Side-chain substitutions in a nanobody against a helix-turn-helix regulator

The site on this target, a helix-turn-helix transcriptional regulator from Limosilactobacillus fermentum, posed a mixed chemical problem. Its helices displayed leucine and isoleucine close to lysine, glutamate and exposed backbone, so a binder had to cover nonpolar surface while leaving polar groups with a partner or with access to water. All structures and effects on binding described here were computed predictions, not measurements.

Target sequence: MKTKMTLSAARVNSGYTIKEASSLIGVHWQTLSSWERDSSRLTVKEADALSKLYHVNMDELFFGPKNEFIRKIREQPA

Starting nanobody sequence: QLQLVESGGGLVQAGGSLRLSCTASGSIFLQGWFRQGPGKEREFVASINLILDWTYYVDSVKGRFTISRDNAKNTLYLQMNSLKSEDTAVYYCAAVADSSKDPDIHWGKGTRVTVSS

Residues are numbered sequentially along each chain, not by an antibody scheme. At the start, binder Phe29, Leu30, Phe34, Val96 and Ile105 gathered around the hydrophobic patch of target Leu24, Ile25 and Leu53. Binder Ile51, Leu52 and Trp54 lay along the helix bearing target Lys45 and Glu46, while binder Ser47, Asn49 and Tyr56 hydrogen-bonded to the target's backbone. Every substitution was in the binder, and each mutant was compared with its parent, the best design up to that point.

1. The predicted change in binding for Leu30 to His was a large decrease. The leucine had rested against target Leu24, Ile25 and Leu53, and the mutant could not be placed reliably on the target. A polar imidazole ring probably suited these aliphatic neighbours poorly.

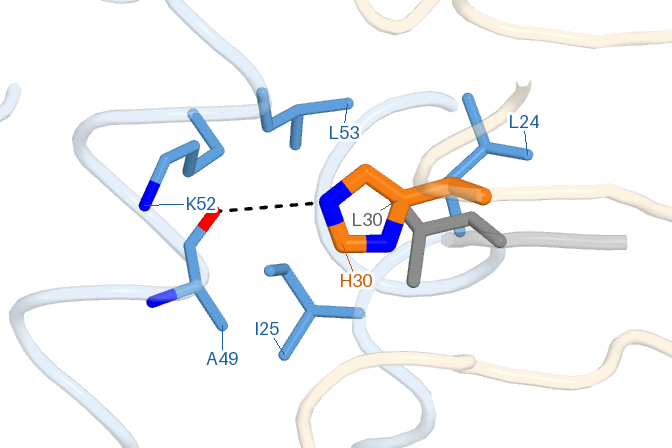
Leu30 to His near target Leu24, Ile25 and Leu53, with the old side chain gray, the new one orange and target residues blue. These views use one predicted model apiece and draw its polar contacts as dashes; the text goes by what most predictions agree on, which may be fewer bonds.

2. Once Trp54 to Arg was in the sequence, predicted affinity was far lower. The indole had covered target Val27, Trp35 and Glu46, whereas the mutant had no dependable binding geometry. Arginine could in principle pair with the glutamate, but that apparently did not make up for losing a broad aromatic surface.

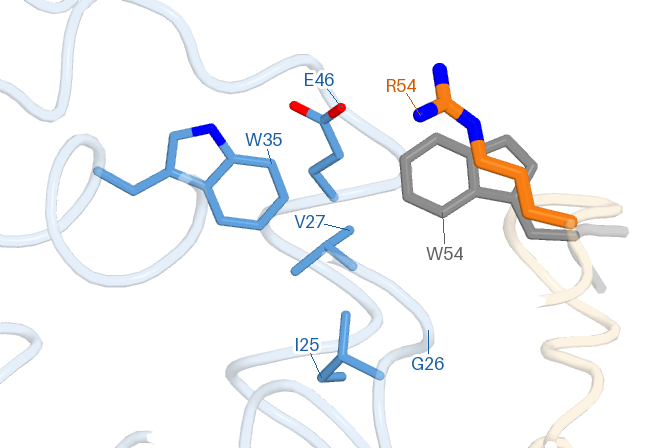
Trp54 to Arg beside target Val27, Trp35 and Glu46.

3. With Leu52 changed to Pro, the binder was expected to bind much less strongly. Leucine had leaned on target Lys45 and Glu46, and no trustworthy complex emerged with proline. Proline has less reach and restricts the backbone, so it may have both removed packing and distorted the loop.

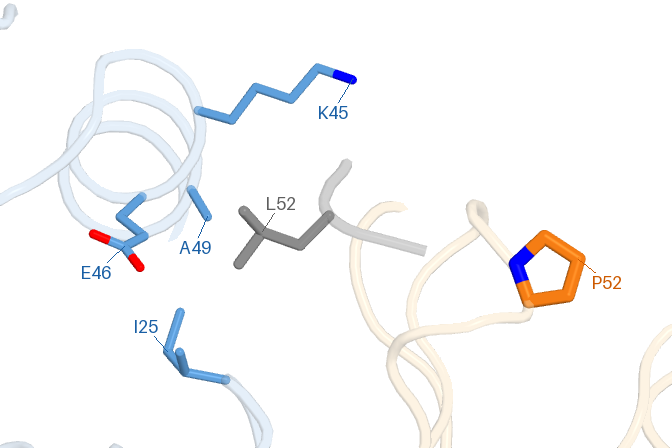
Leu52 to Pro, overlaid on the parent's pose, near target Lys45, Glu46 and Ala49.

4. For binding to the target, Leu30 to Ala together with Asp102 to Asn was predicted to be beneficial. Alanine gave up the leucine's packing and only grazed target Leu24, while position 102 lost its faint contact with target His55. Elsewhere, binder Asn49 moved its backbone hydrogen bond from target Ile25 to Leu24. Binder Leu52 gained target Ala49 and binder Val96 gained target Leu24, although binder Ile51 left target Lys45. A smaller residue 30 may have let the interface resettle, but neither substitution was tested alone. This mutant became the parent.

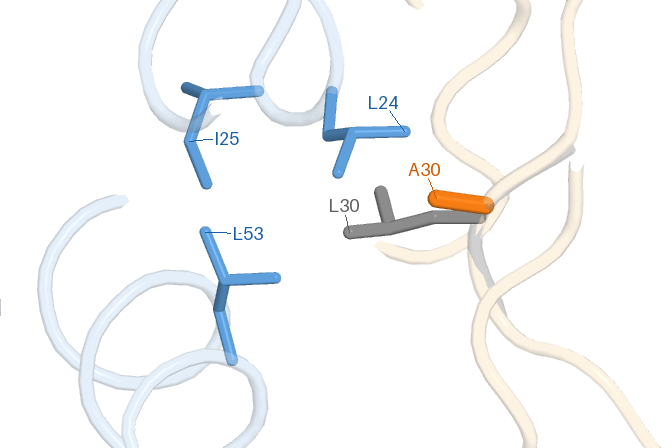
Leu30 to Ala with target Leu24, Ile25 and Leu53.

5. The computed effect of Tyr56 to His was a steep drop in binding. Tyrosine had lain along target Gly26, Val27 and His28 and hydrogen-bonded to the backbone of that histidine. The mutant's position was uncertain, perhaps because the smaller ring could not supply both the packing and the bond.

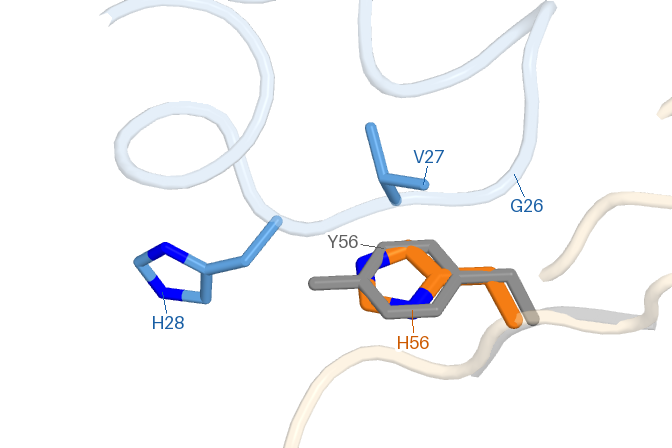
Tyr56 to His against target Gly26, Val27 and His28.

6. With Leu52 to Val in place, modelled affinity was lower. Valine still met target Lys45 and Glu46 but no longer reached Ala49. Binder Ile51 picked up target Asp48, while binder Tyr56 lost its hydrogen bond to target His28. Leucine's extra length therefore seemed to matter, beyond its being hydrophobic.

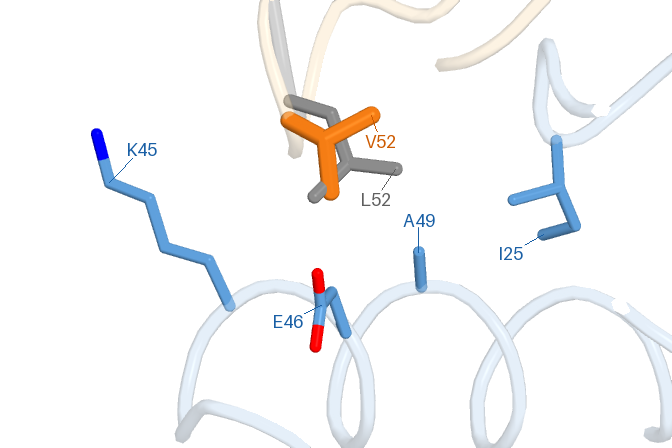
Leu52 to Val facing target Lys45, Glu46 and Ala49.

7. After the substitution of Asp104 to Gly, the binder was predicted to bind more strongly. Aspartate had only brushed target Tyr16, and glycine lightly touched both Tyr16 and His55. Binder Ala30 now packed against target Leu24 and binder Ile105 reached target Glu20, although a backbone hydrogen bond from binder Pro103 to target Tyr16 disappeared. Added flexibility or the removal of a charge may have helped these other residues settle. This mutant was carried forward as the parent.

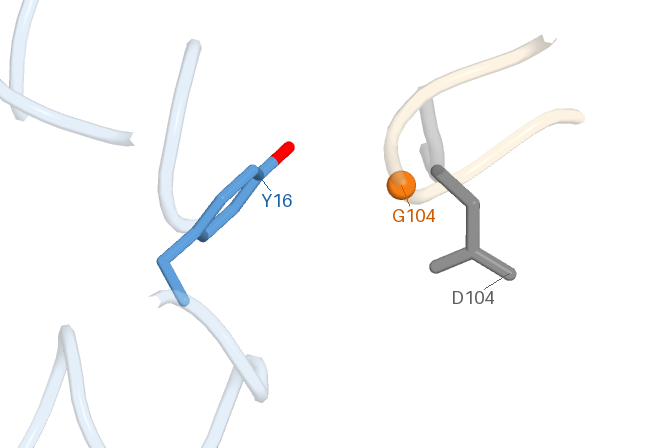
Asp104 to Gly next to target Tyr16.

8. For predicted binding, Ile105 to Tyr was strongly detrimental. Tyrosine kept the isoleucine's contacts with target Tyr16, Glu20 and Leu24 and even added a hydrogen bond to Glu20. The contacts did not explain the loss, a reminder that an extra hydrogen bond need not improve a design.

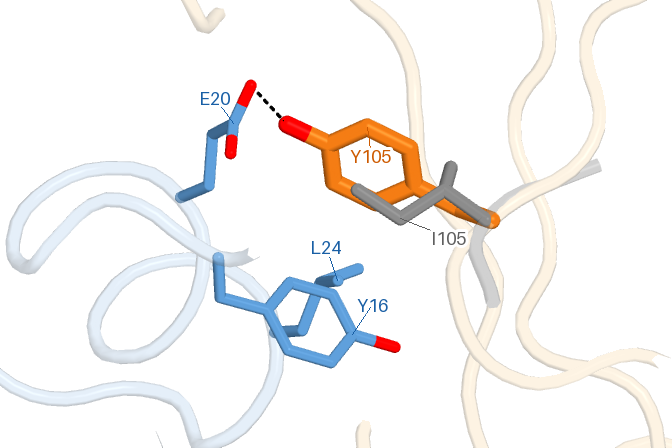
Ile105 to Tyr among target Tyr16, Glu20 and Leu24.

9. The modelled result of Phe29 to Asp with Leu52 to Trp was a large decrease in binding. In the parent, the phenylalanine touched target Lys52 and Leu53, and the leucine touched target Ile25, Lys45, Glu46 and Ala49. The mutant found no convincing placement. Either a charge beside nonpolar surface or an oversized ring against the helix could have been responsible.

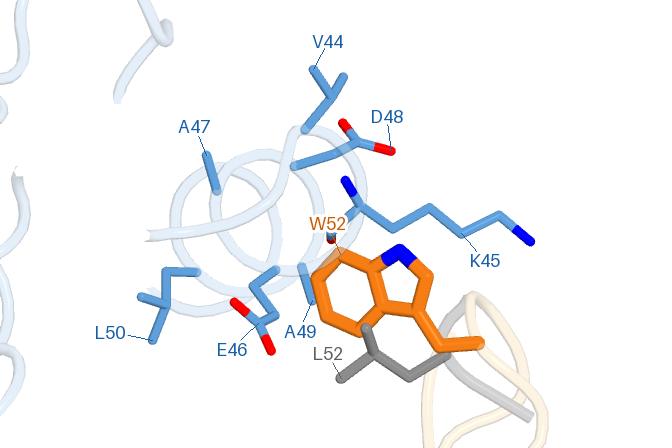
Leu52 to Trp, superimposed on the parent's pose, along target Lys45, Glu46 and Ala49.

10. Once Ala30 to Gly and Ile51 to Leu were introduced, expected affinity fell sharply. Alanine had contacted target Leu24, and isoleucine target Ala49 and Lys52, but the mutant's contacts could not be assigned with confidence. Although both changes looked conservative, one removed a packing methyl group and the other moved a branch point. Their effects could not be separated.

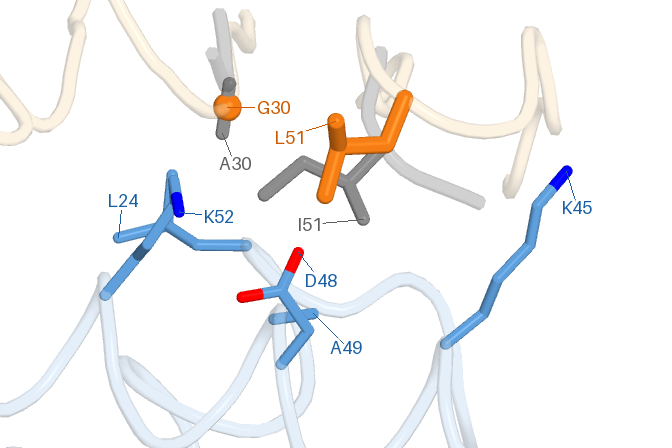
Ala30 to Gly and Ile51 to Leu, laid onto the parent's pose, with target Leu24, Ala49 and Lys52.

11. Carrying Asn49 to Val and Leu52 to Met, the binder was predicted to hold the target far less strongly. No reliable complex was obtained. Valine could not reproduce the asparagine's side-chain hydrogen bond to the backbone of target Leu24, and flexible methionine may have fitted the target helix less snugly than leucine.

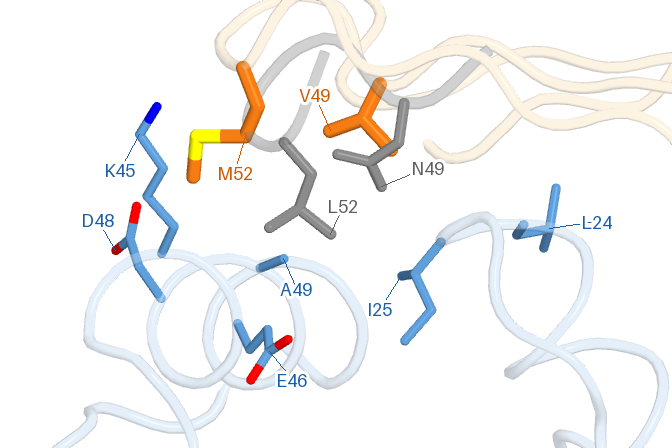
Asn49 to Val and Leu52 to Met near target Leu24, Ile25, Glu46 and Ala49.

12. Leu52 to Phe combined with Ala97 to Ile was computed to be very harmful to binding. The leucine had been well packed between target Ile25 and the helix around Ala49, whereas the alanine had no persistent target contact. The mutant's pose was unresolved. Crowding by the ring was plausible, but so was a disturbance of the binder's own loop by isoleucine.

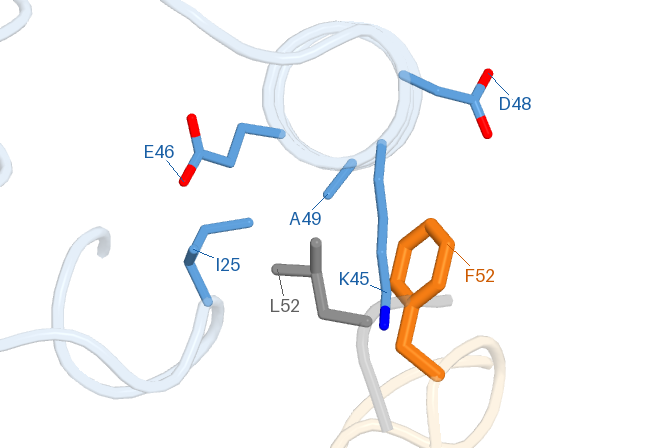
Leu52 to Phe beside target Ile25, Lys45, Glu46 and Ala49.

13. The predicted change in binding for Ser100 to Asn was essentially none. Serine had made glancing contact with target His55, and asparagine formed a hydrogen bond to it. Such a bond may merely replace one made with water. The parent was retained.

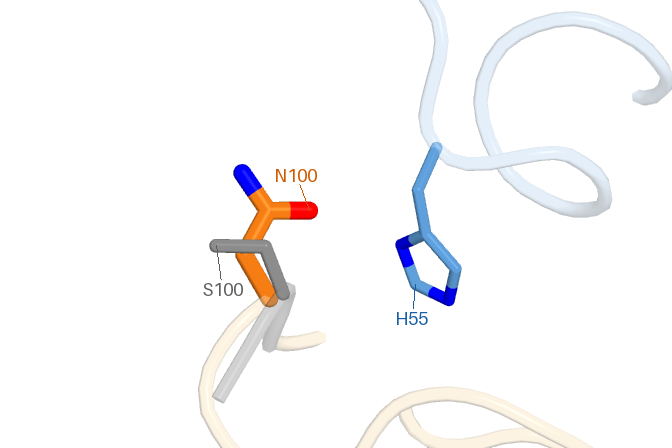
Ser100 to Asn with target His55.

14. Once Asn49 to Leu was present, computed affinity was much lower. Asparagine had bonded to the backbone of target Leu24 while touching Ile25, and the mutant lacked a well-defined pose. Leucine is similar in size but nonpolar, so this single substitution suggested that the amide mattered, even beside a hydrophobic patch.

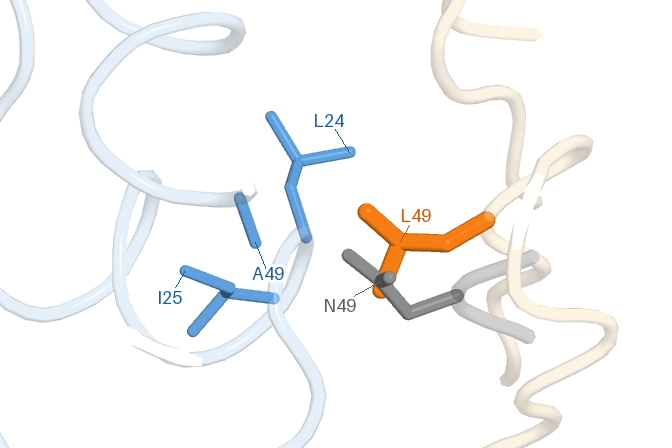
Asn49 to Leu near target Leu24, Ile25 and Ala49.

15. Given Ser47 to Trp and Ser100 to Lys, the binder was expected to bind far more weakly. Binder Ser47 had hydrogen-bonded to the backbone of target Ser23, while binder Ser100 only skimmed target His55. The mutant could not be positioned with any certainty. Bulk at the close backbone contact seemed the likelier cause, though the lysine was not tested separately.

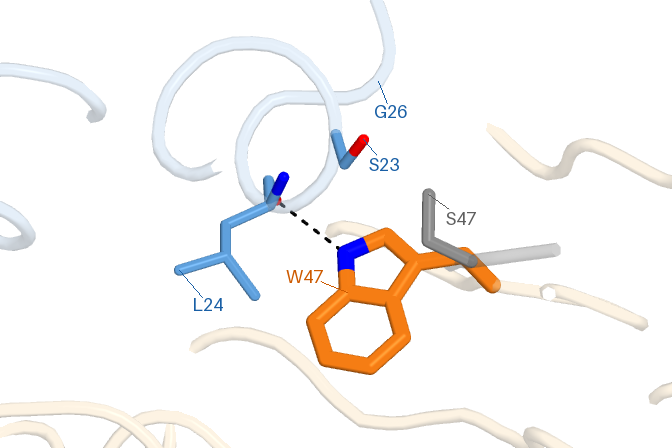
Ser47 to Trp against target Ser23, Leu24 and Gly26.

16. For modelled binding, Phe29 to Arg with Asp98 to Ile was severely detrimental, and no credible arrangement was found for the mutant. Phenylalanine had rested on target Lys52 and Leu53, where arginine might have been repelled by the lysine. The aspartate had formed a salt bridge with target Lys52 in the starting design but had no stable contact in this parent, so losing that bridge was an unlikely explanation.

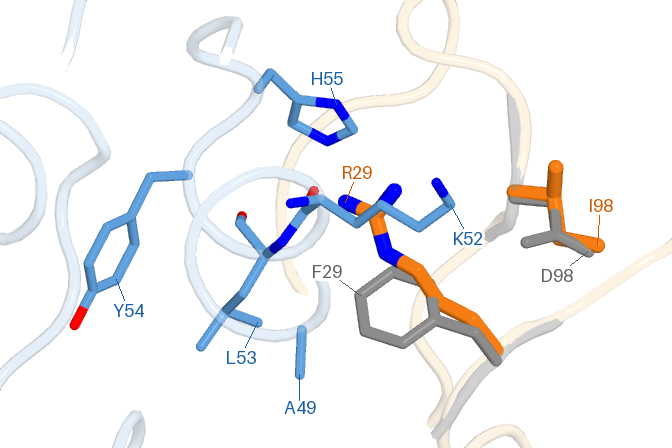
Phe29 to Arg and Asp98 to Ile, overlaid on the parent's pose, near target Lys52, Leu53 and His55.

17. The computed change in binding for Phe29 to Val was an increase. Valine kept target Lys52 and released Leu53. Binder Ala97 and Ser99 gained backbone hydrogen bonds to target His55, and binder Ile51 reached target Asp48. In exchange, binder Tyr56, Val96 and Pro103 lost packing against target His28, Leu24 and His55, respectively. A compact nonpolar residue may have made room for the neighbouring loop to shift. This mutant became the parent.

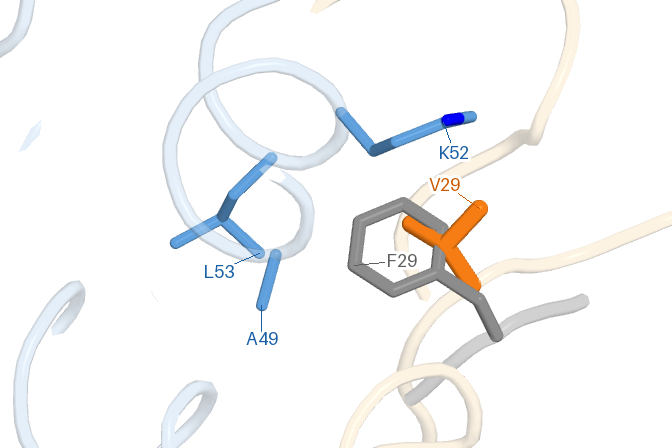
Phe29 to Val facing target Ala49, Lys52 and Leu53.

18. With Val29 to Gln and Leu52 to Trp in the sequence, predicted affinity was far lower. Valine had touched target Lys52, and leucine target Lys45, Glu46 and Ala49, but the mutant's binding mode was unclear. Tryptophan again looked too bulky, although it had only been tried alongside a polar residue at binder position 29.

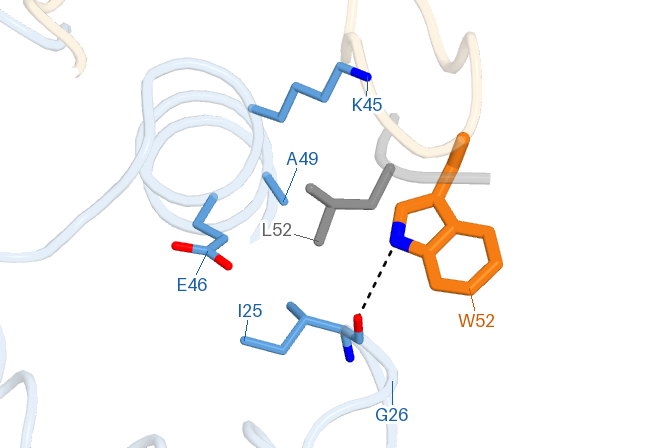
Leu52 to Trp near target Ile25, Lys45, Glu46 and Ala49.

19. With Ser100 changed to Asp, the binder was predicted to bind about as strongly as before. Both side chains rested against target His55. As with asparagine, the position appeared indifferent to which small polar residue it held, and the parent was kept.

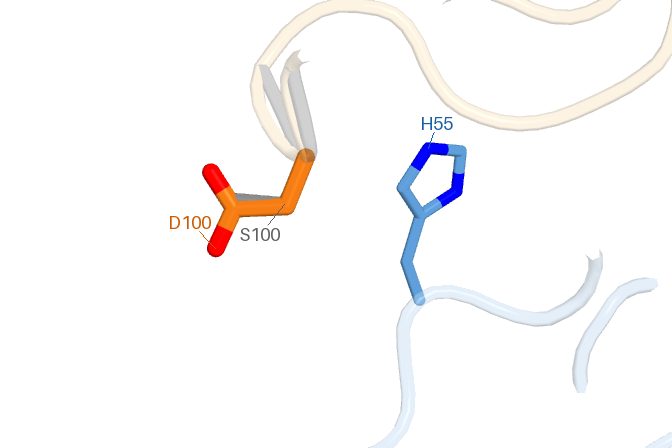
Ser100 to Asp beside target His55.

The best design overall was mutant 17, which carried Phe29 to Val, Leu30 to Ala, Asp102 to Asn and Asp104 to Gly. It was predicted to bind far better than the starting nanobody, and its interface was modelled with confidence.

Final sequence: QLQLVESGGGLVQAGGSLRLSCTASGSIVAQGWFRQGPGKEREFVASINLILDWTYYVDSVKGRFTISRDNAKNTLYLQMNSLKSEDTAVYYCAAVADSSKNPGIHWGKGTRVTVSS

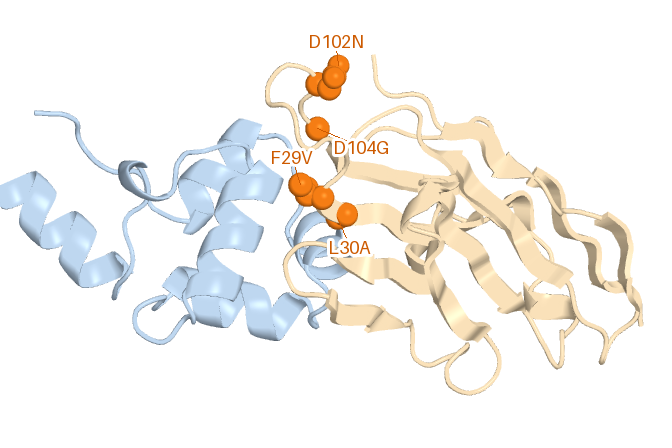
The final complex, with the target pale blue, the binder pale orange and side chains that differ from the start as orange spheres.

Against this target, the predictions favored a nonpolar face made of binder Ile51, Leu52 and Trp54, running from the helix around target Ala49 to target Val27 and Trp35. They also favored isoleucine over tyrosine at binder position 105, against target Tyr16, Glu20 and Leu24. Binder Ser47, Asn49 and Tyr56 supplied hydrogen bonds to the target's backbone, and every mutant that replaced one fared much worse. Small nonpolar residues were preferred at binder positions 29 and 30, as was glycine at 104, while position 100 accepted serine, asparagine or aspartate. The predictions argued against shortening binder Leu52, making Asn49 nonpolar, putting histidine at 30 or 56, or putting arginine at 54. Less directly, from paired substitutions, they discouraged bulkier residues at binder positions 47 and 52 and polar or charged ones at 29.